# How an Antibody Fv Meets an RlpA-like Domain, One Replacement at a Time

The target is an RlpA-like double-psi beta-barrel domain-containing protein from Dothideomycetes. All structures and binding effects here are computed from models, and none has been tested in the laboratory.

Target sequence: MAASGTEYSGDLTWYDVGLGACGLTSVDGDHIVAISHVIFDAYSTGNPNTNPLCGKYVTITGKDGQAYQAKVVDRCVGCAEADLDLSHEFFNSVTSNGDGRVAGMSWTWN

Starting design, heavy and light chains: VH: EVQLQQSGAELVKPGASVKLSCTASGFTITSYEIHWVKQRPEKGLEWIGRIIPSDGETKYDPKFQDKATITADTSSNTAYLQLSSLTSEDTAVYYCAGERHNARPYWGQGTTLTVSS VL: DIQMTQSPASLSASVGETVTITCRASGNINKYLAWYQQKQGKSPQLLVYNAARLADGVPSRFSGSGSGTQYSLKINSLQPEDFGSYYCQHDTYTQWTFGGGTKLEIK

Folding the sequences together gives this model.
Amino acid sequence: MAASGTEYSGDLTWYDVGLGACGLTSVDGDHIVAISHVIFDAYSTGNPNTNPLCGKYVTITGKDGQAYQAKVVDRCVGCAEADLDLSHEFFNSVTSNGDGRVAGMSWTWN
Amino acid sequence: EVQLQQSGAELVKPGASVKLSCTASGFTITSYEIHWVKQRPEKGLEWIGRIIPSDGETKYDPKFQDKATITADTSSNTAYLQLSSLTSEDTAVYYCAGERHNARPYWGQGTTLTVSS
Amino acid sequence: DIQMTQSPASLSASVGETVTITCRASGNINKYLAWYQQKQGKSPQLLVYNAARLADGVPSRFSGSGSGTQYSLKINSLQPEDFGSYYCQHDTYTQWTFGGGTKLEIK
């Protein structure tokens, strides 16, 4: 899943983080992401903790034009394919305090 | 308050169909997977299947493939379990559970179904 | 499909004792295993996830362990409120599989 060539555009949202599909527990403010079930499930191994996308990074272009790194720790069942779900404080940083859902955000795999 | 509220107890005749409901409050089912579980006293917990309400994708245990149909109505925030061609073997408590993958699942209170002639 | 074999089916113990319930999977499940407690007439409650991680609010006298195909739930210093049924569960996000259950009776 190299960052080479694949650019996504989707909505960014936030959720109450905790135990993720990758078997790790996150807290608010962590630079983490839940990726869509469409992408996550395409790499299913039968055990979500061993999904090869777990621990991979994405780079999100923030509303301020800065690059933000996020570690994949979770699976978002309510996301469209290119949507990302972040911790709340991190979402605020990436979206420059956007309202709950911010459309048209660009990101790539590292 | 976050919860799953299930429909009331049902008494139905063999051969009929029944549709059990599971309504979320305090959260939106499109962000969750909704699972259905059957429990007879002597058999413990049996997974029936689940739905991803955001796109309608379902998966069933093979034992229930021809017995159960799981649907969701996102506008009413409700998931459904339909059971067909009822027999006495379908007498059980049925639970729904909402899981935001590895988040703590929310469980409904259970619906008692009695199939009796 | 993975089958979960749980033992014992029933267990009787005194307050203050330590008990262990085991679960064997028919194939490697890579620690993707949960333990649930169910009190009579109530919905199941999560105790342990990812084989060994305690759910929030669960007393530290509960612990999970195991890897591969063999998993255990240990309850140290049994309390009166621990009686009920216990189930192991394998969760692949595409399906759930439960063990047969263990009824724990306190003397």

Residues are numbered sequentially along each chain. How does the starting design sit? The heavy chain covers a charged patch: its E33 forms a salt bridge with target R75, and its R100 forms another with target D85. Heavy I52 rests against target H37, and the side chain of heavy S54 hydrogen-bonds to the backbone of target V77. The light chain lies over the loops, with Y32 against target P48 and N49, Y49 on target L19, T92 on target G46, and Y93 against target A21 and R75.

## Heavy E33Y + light Y49F + light D91S

What if E33 in CDR-H1 becomes tyrosine, while framework Y49 loses its hydroxyl and D91 in CDR-L3 becomes serine? E33 pairs with target R75 and rests on V77, Y49 covers L19, and D91 only grazes P48.

Prediction: this is a much poorer predicted binder, so the starting design remains the current lead. The model finds no dependable placement. Losing the negative charge opposite R75 may contribute, but the three replacements cannot be separated.

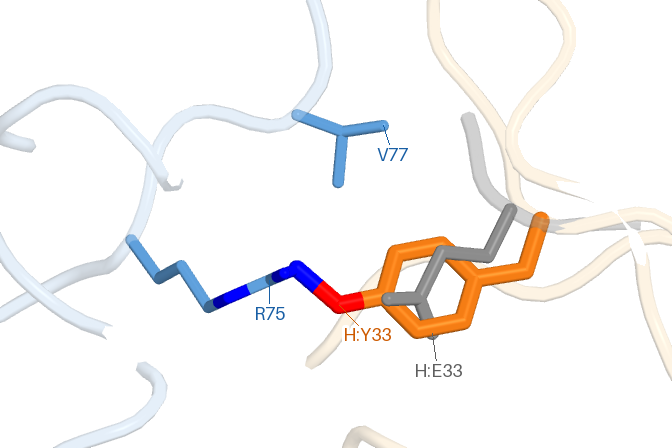
Heavy E33Y near target R75 and V77, with the old side chain gray, the new one orange and the target blue. These views use one predicted model apiece and draw its polar contacts as dashes; the text counts only contacts that most of the models share.

## Heavy R100D + light N50T + light D91S

R100 in CDR-H3 holds target D85 through a salt bridge. N50 in CDR-L2 has no lasting contact, and D91 grazes P48. What follows from replacing all three?

Prediction: much poorer as a predicted binder, again without a trustworthy pose. The current lead stands. Aspartate at 100 would place negative charge near negative D85, a likely though unisolated cause.

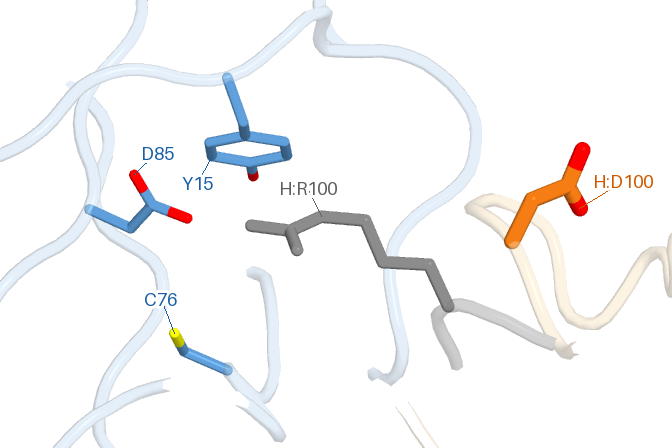
Heavy R100D, laid onto the earlier design's pose, near target Y15, C76 and D85.

## Heavy N102H + light N30Y + light Y93G

Can the interface accept histidine at N102 in CDR-H3, tyrosine at N30 in CDR-L1 and glycine at Y93 in CDR-L3? N102 has no steady contact and N30 brushes N47 and T50, whereas Y93 lies on A21 and R75 and its side chain hydrogen-bonds to the backbone of A21.

Prediction: the trio is a much poorer predicted binder, and the current lead is unchanged. No reliable contacts can be read. Glycine removes the whole Y93 side chain, which may matter most, though the set does not prove it.

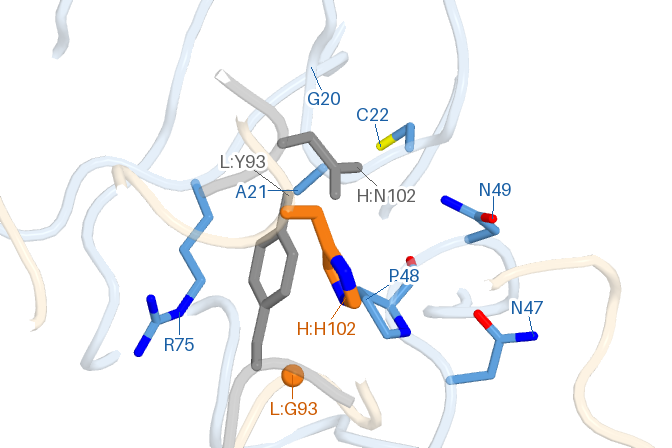
Heavy N102H and light Y93G, laid onto the earlier design's pose, near target G20, A21, C22, N47, P48, N49 and R75.

## Heavy Y32R + heavy D55Y

Here two lightly engaged heavy-chain residues change: Y32 in CDR-H1, which skims target V77, and D55 in CDR-H2, which skims H37. Does either matter?

Prediction: together they give a much poorer predicted binder, with no settled pose, and are not carried forward. Such slight starting contacts do not explain so large a drop.

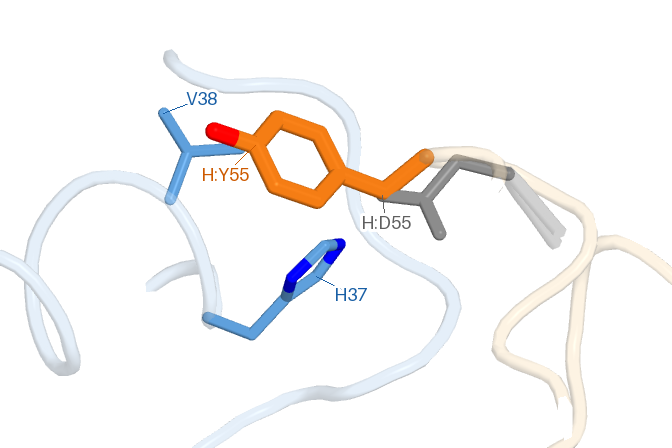
Heavy D55Y near target H37 and V38.

## Heavy E33R + heavy R100K

What if E33, the partner of target R75, turns positive, while R100, the partner of D85, becomes the also positive lysine?

Prediction: a much poorer predicted binder, with no pose to rely on, so the current lead holds. Arginine at 33 would probably repel R75. Whether lysine at 100 does harm of its own remains open.

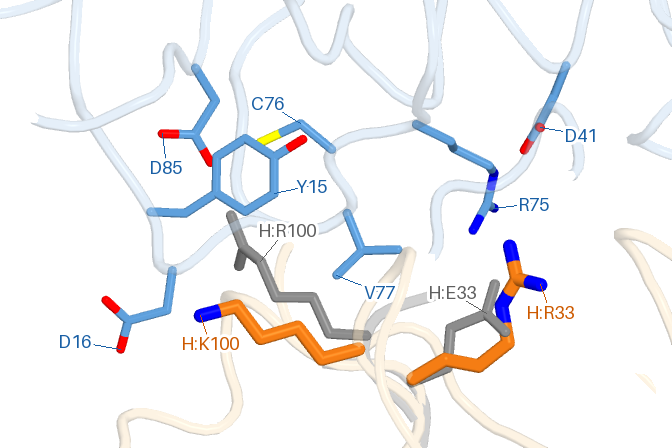
Heavy R100K and E33R, laid onto the earlier design's pose, near target Y15, D16, D41, R75, C76, V77 and D85.

## Light K31H

K31 in CDR-L1 makes no steady contact with the target. Is histidine any different there?

Prediction: yes, this is a poorer predicted binder, and lysine stays in the current lead. The replacement stands alone, so the loss belongs to it, but the contacts offer no explanation and the new pose is unreliable.

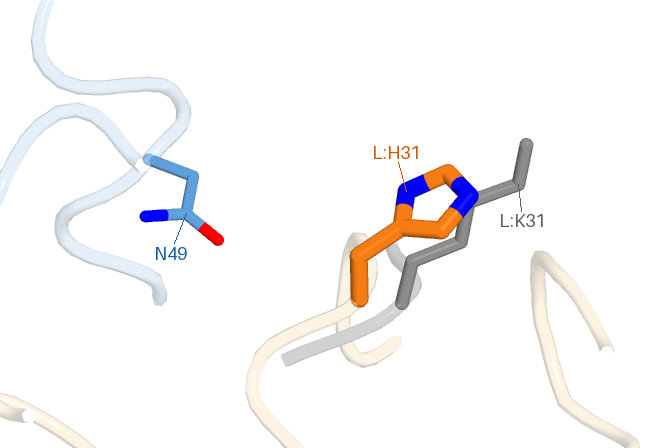
Light K31H, laid onto the earlier design's pose, near target N49.

## Heavy H101Q

H101 in CDR-H3 lightly touches target L19, A21, D74 and R75. What does glutamine do in its place?

Prediction: as a predicted binder it roughly ties with the current lead, which keeps H101. Q101 rests on Y15 and C76 and hydrogen-bonds to D85, while neighboring heavy N102 gains side-chain hydrogen bonds to the backbones of D16 and V17. These polar gains apparently bring no net benefit.

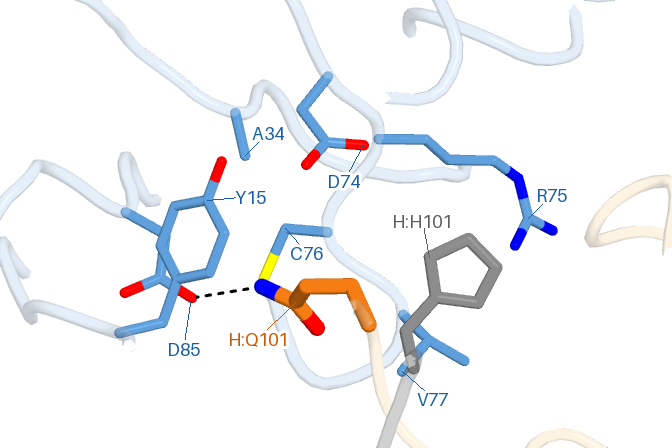
Heavy H101Q, with the old binder laid onto the new pose, near target Y15, A34, D74, R75, C76, V77 and D85.

## Light Y93L

How much does the Y93 ring matter when this is the only replacement? It covers target A21 and R75, and its side chain hydrogen-bonds to the backbone of A21.

Prediction: about level as a predicted binder, so the current lead retains tyrosine. L93 rests on P48 and R75, and its backbone hydrogen-bonds to R75. Leucine's greasy side chain probably makes up for the lost ring.

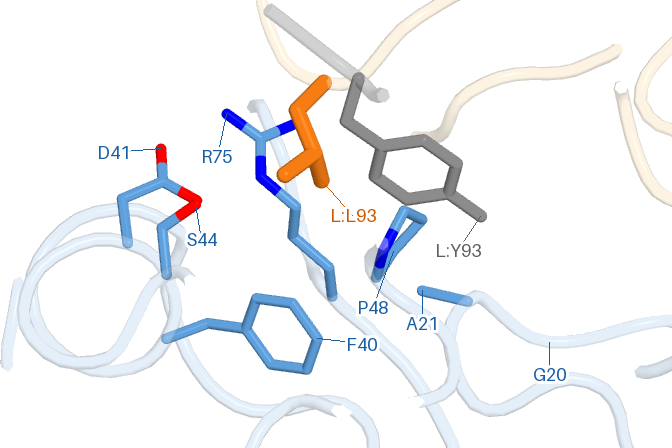
Light Y93L near target G20, A21, F40, D41, S44, P48 and R75.

## Heavy E33S + light D91R + light Y93L

Now Y93L is joined by serine at E33, the partner of target R75, and arginine at D91, which grazes P48. Does the trio hold?

Prediction: it is a much poorer predicted binder with no dependable pose, and the current lead remains. Y93L alone is neutral, so suspicion falls on the other two or on the combination. Serine cannot supply E33's negative charge.

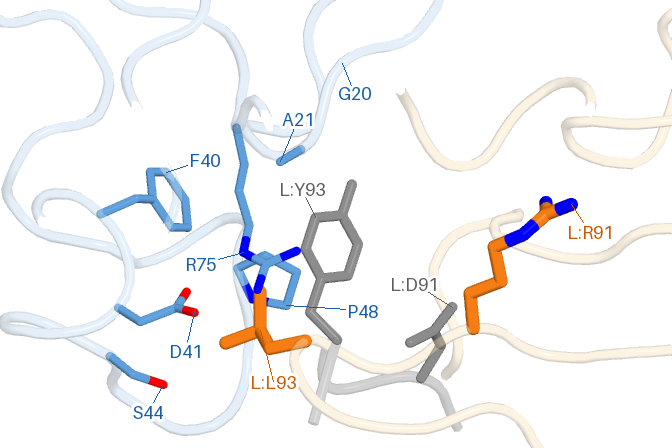
Light Y93L and D91R near target G20, A21, F40, D41, S44, P48 and R75.

## Heavy S54R + light K31I + light T92L

S54 in CDR-H2 hydrogen-bonds through its side chain to the backbone of target V77, K31 has no steady contact, and T92 in CDR-L3 lies on G46. What if they become arginine, isoleucine and leucine?

Prediction: the trio is a better predicted binder and becomes the current lead. R54 covers G78, C79 and A80 and forms a salt bridge with D83, despite sitting near positive R101. I31 now rests on L19, and L92 on P48. Longer reach and added nonpolar surface plausibly help, with credit shared.

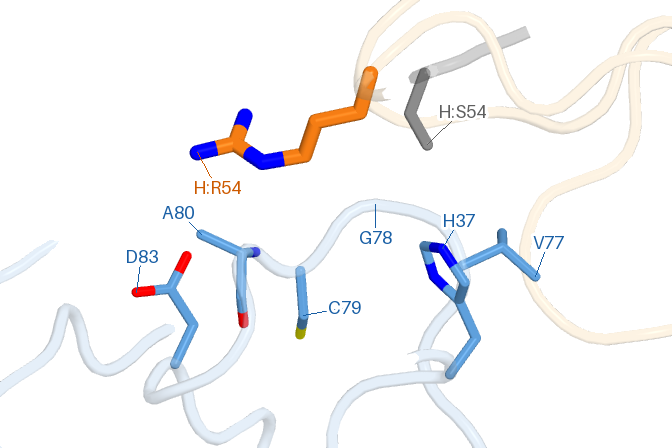
Heavy S54R near target H37, V77, G78, C79, A80 and D83.

## Heavy D55R + light I31M + light L92F

In the current lead, D55 hydrogen-bonds to target H37, I31 covers L19 and L92 covers P48. Can arginine, methionine and phenylalanine take over?

Prediction: no, this is a much poorer predicted binder, and its pose is too uncertain to read. All three residues revert. Loss of the D55 link to H37 may contribute, but the cause is not isolated.

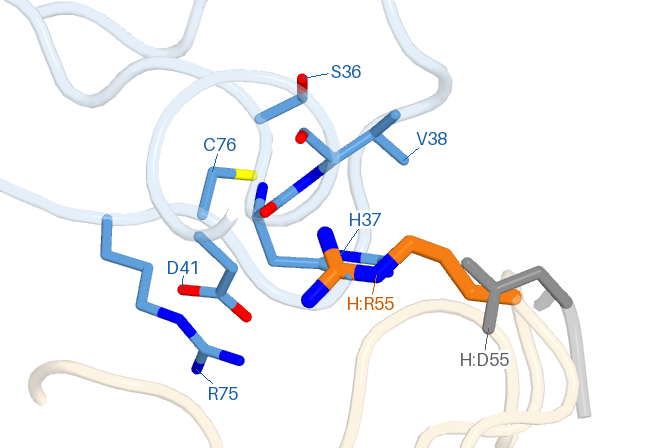
Heavy D55R, laid onto the earlier design's pose, near target S36, H37, V38, D41, R75 and C76.

## Light T94Y

T94 in CDR-L3 just touches target R75. What does a tyrosine do there, with nothing else replaced?

Prediction: it makes a much better predicted binder, and T94Y joins the current lead. Y94 lies against P48 and R75. Nearby, heavy I52 gains contact with V77, and light Y93 moves its contact from A21 to N47. The large aromatic side chain likely covers surface that threonine cannot reach.

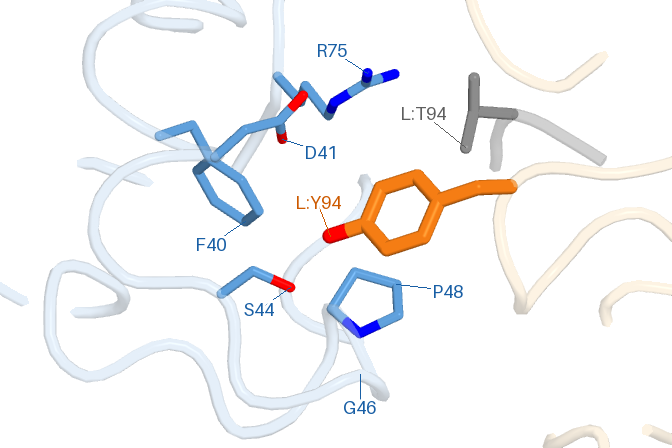
Light T94Y near target F40, D41, S44, G46, P48 and R75.

## Heavy S31D + heavy N102H

S31 in CDR-H1 grazes target V77, G78 and R101, and N102 in CDR-H3 grazes L19. How do aspartate and histidine compare?

Prediction: the pair is a better predicted binder and becomes the current lead. D31 forms a salt bridge with R101 and H102 rests on L19, although light Y32 loses its contact with G20. Opposite charges at D31 and R101 offer a likely reason, but the two replacements are not separated.

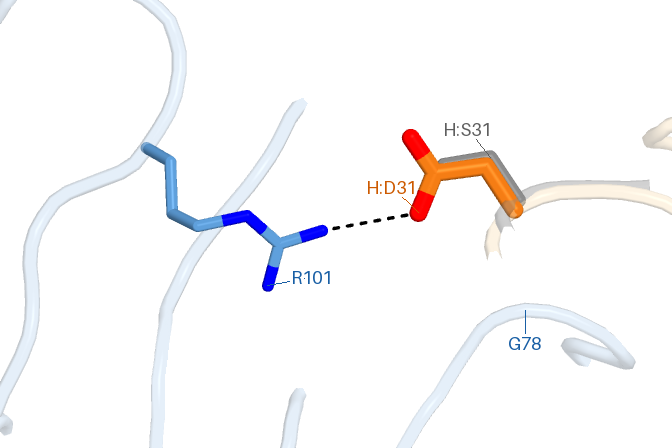
Heavy S31D near target G78 and R101.

## Heavy D31H + heavy E57I + heavy H101F

D31 pairs with target R101. E57 in CDR-H2 hydrogen-bonds to H37 but sits near like-charged D41. H101 rests on Y15 and C76 and hydrogen-bonds to D85 and the backbone of R75. What if all three change?

Prediction: a much poorer predicted binder, so the current lead keeps all three. H31 still hydrogen-bonds to R101, but I57 and F101 hold no steady contact, and heavy R100 loses its hydrogen bond to the backbone of W14. The nonpolar replacements cannot make the side-chain hydrogen bonds they displace, a probable part of the loss.

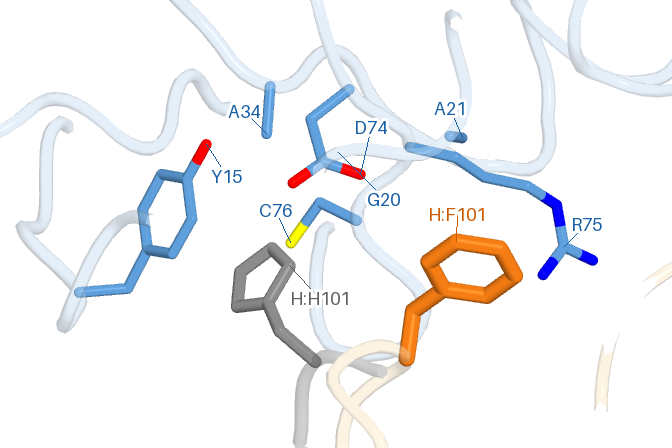
Heavy H101F near target Y15, G20, A21, A34, D74, R75 and C76.

## Heavy T30E + heavy I52V + heavy R104K

T30 in CDR-H1 grazes target G78, I52 in CDR-H2 rests on H37 and V77, and R104 in CDR-H3 grazes D16. Do these modest swaps matter?

Prediction: the result is a poorer predicted binder, and the current lead stays. E30 touches G78 as lightly as before, V52 merely skims H37 and V77, and K104 loses D16. Valine's smaller side chain may account for some of the decline.

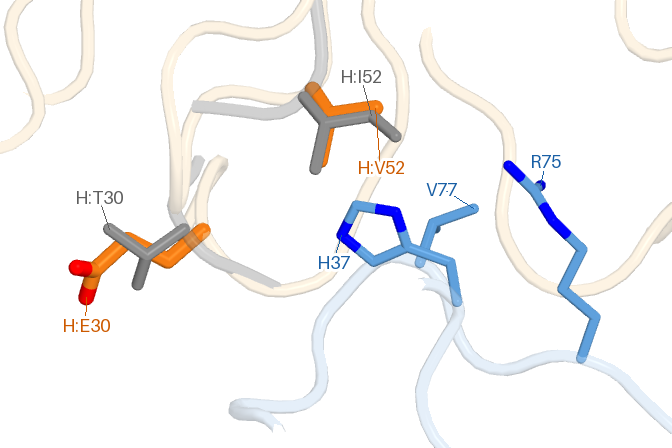
Heavy I52V and T30E near target H37, R75 and V77.

## Heavy T30D + heavy R54W

R54 covers target G78, C79 and A80 and hydrogen-bonds to the backbone of G78, while T30 only brushes G78. Would tryptophan and aspartate serve as well?

Prediction: they make a much poorer predicted binder, without a credible pose, and the current lead keeps T30 and R54. Tryptophan's bulky ring may be a poor substitute for arginine's flexible chain, but T30D clouds the inference.

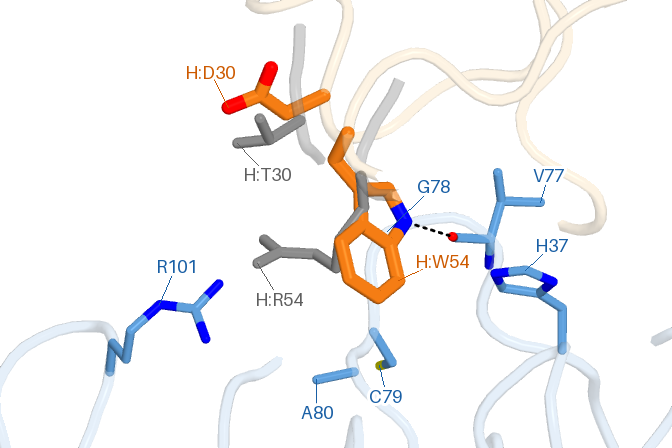
Heavy R54W and T30D near target H37, V77, G78, C79, A80 and R101.

## The final design

Which design is left in front? It is the one carrying heavy S31D + S54R + N102H and light K31I + T92L + T94Y, a much better predicted binder than the starting design.

Final design, heavy and light chains: VH: EVQLQQSGAELVKPGASVKLSCTASGFTITDYEIHWVKQRPEKGLEWIGRIIPRDGETKYDPKFQDKATITADTSSNTAYLQLSSLTSEDTAVYYCAGERHHARPYWGQGTTLTVSS VL: DIQMTQSPASLSASVGETVTITCRASGNINIYLAWYQQKQGKSPQLLVYNAARLADGVPSRFSGSGSGTQYSLKINSLQPEDFGSYYCQHDLYYQWTFGGGTKLEIK

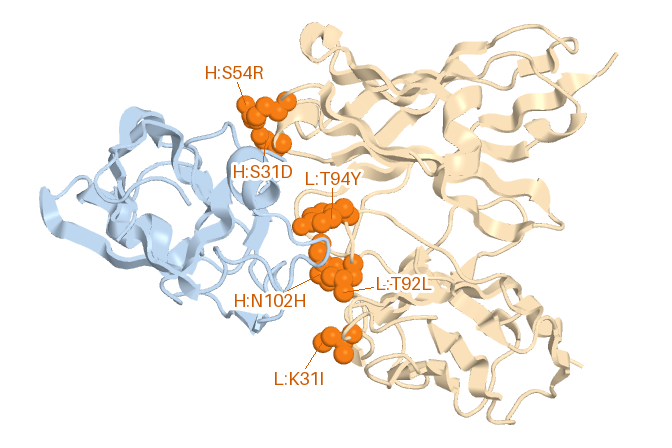
The whole final complex, with the target pale blue, the binder pale orange and the side chains that differ from the start as orange spheres.

## What this target wants from a binder

Where does the heavy chain do its work? The predictions favor charge matched to the target: a negative residue at 31 facing R101, and arginine at 100 facing D85. They also favor keeping E33, since every replacement tried there accompanies a large loss, though never alone. Arginine at 54 suits the G78 to A80 stretch, D55 and E57 suit H37, and isoleucine at 52 seems preferable to valine. At 101, glutamine matches histidine, whereas phenylalanine appears only in a much poorer combination.

What suits the light chain? Tyrosine at 94, against P48 and R75, has the clearest support because it was replaced alone. Isoleucine at 31 and leucine at 92 offer nonpolar cover for L19 and P48, but their credit is shared. Position 93 accepts tyrosine or leucine, while glycine is a doubtful choice.

What should be avoided? The predictions advise against placing like charges opposite R75 or D85, and against trading hydrogen-bonding side chains for nonpolar ones at heavy 57 and 101. Lightly touching residues deserve caution too: light K31H alone weakens predicted binding, though no contact explains why.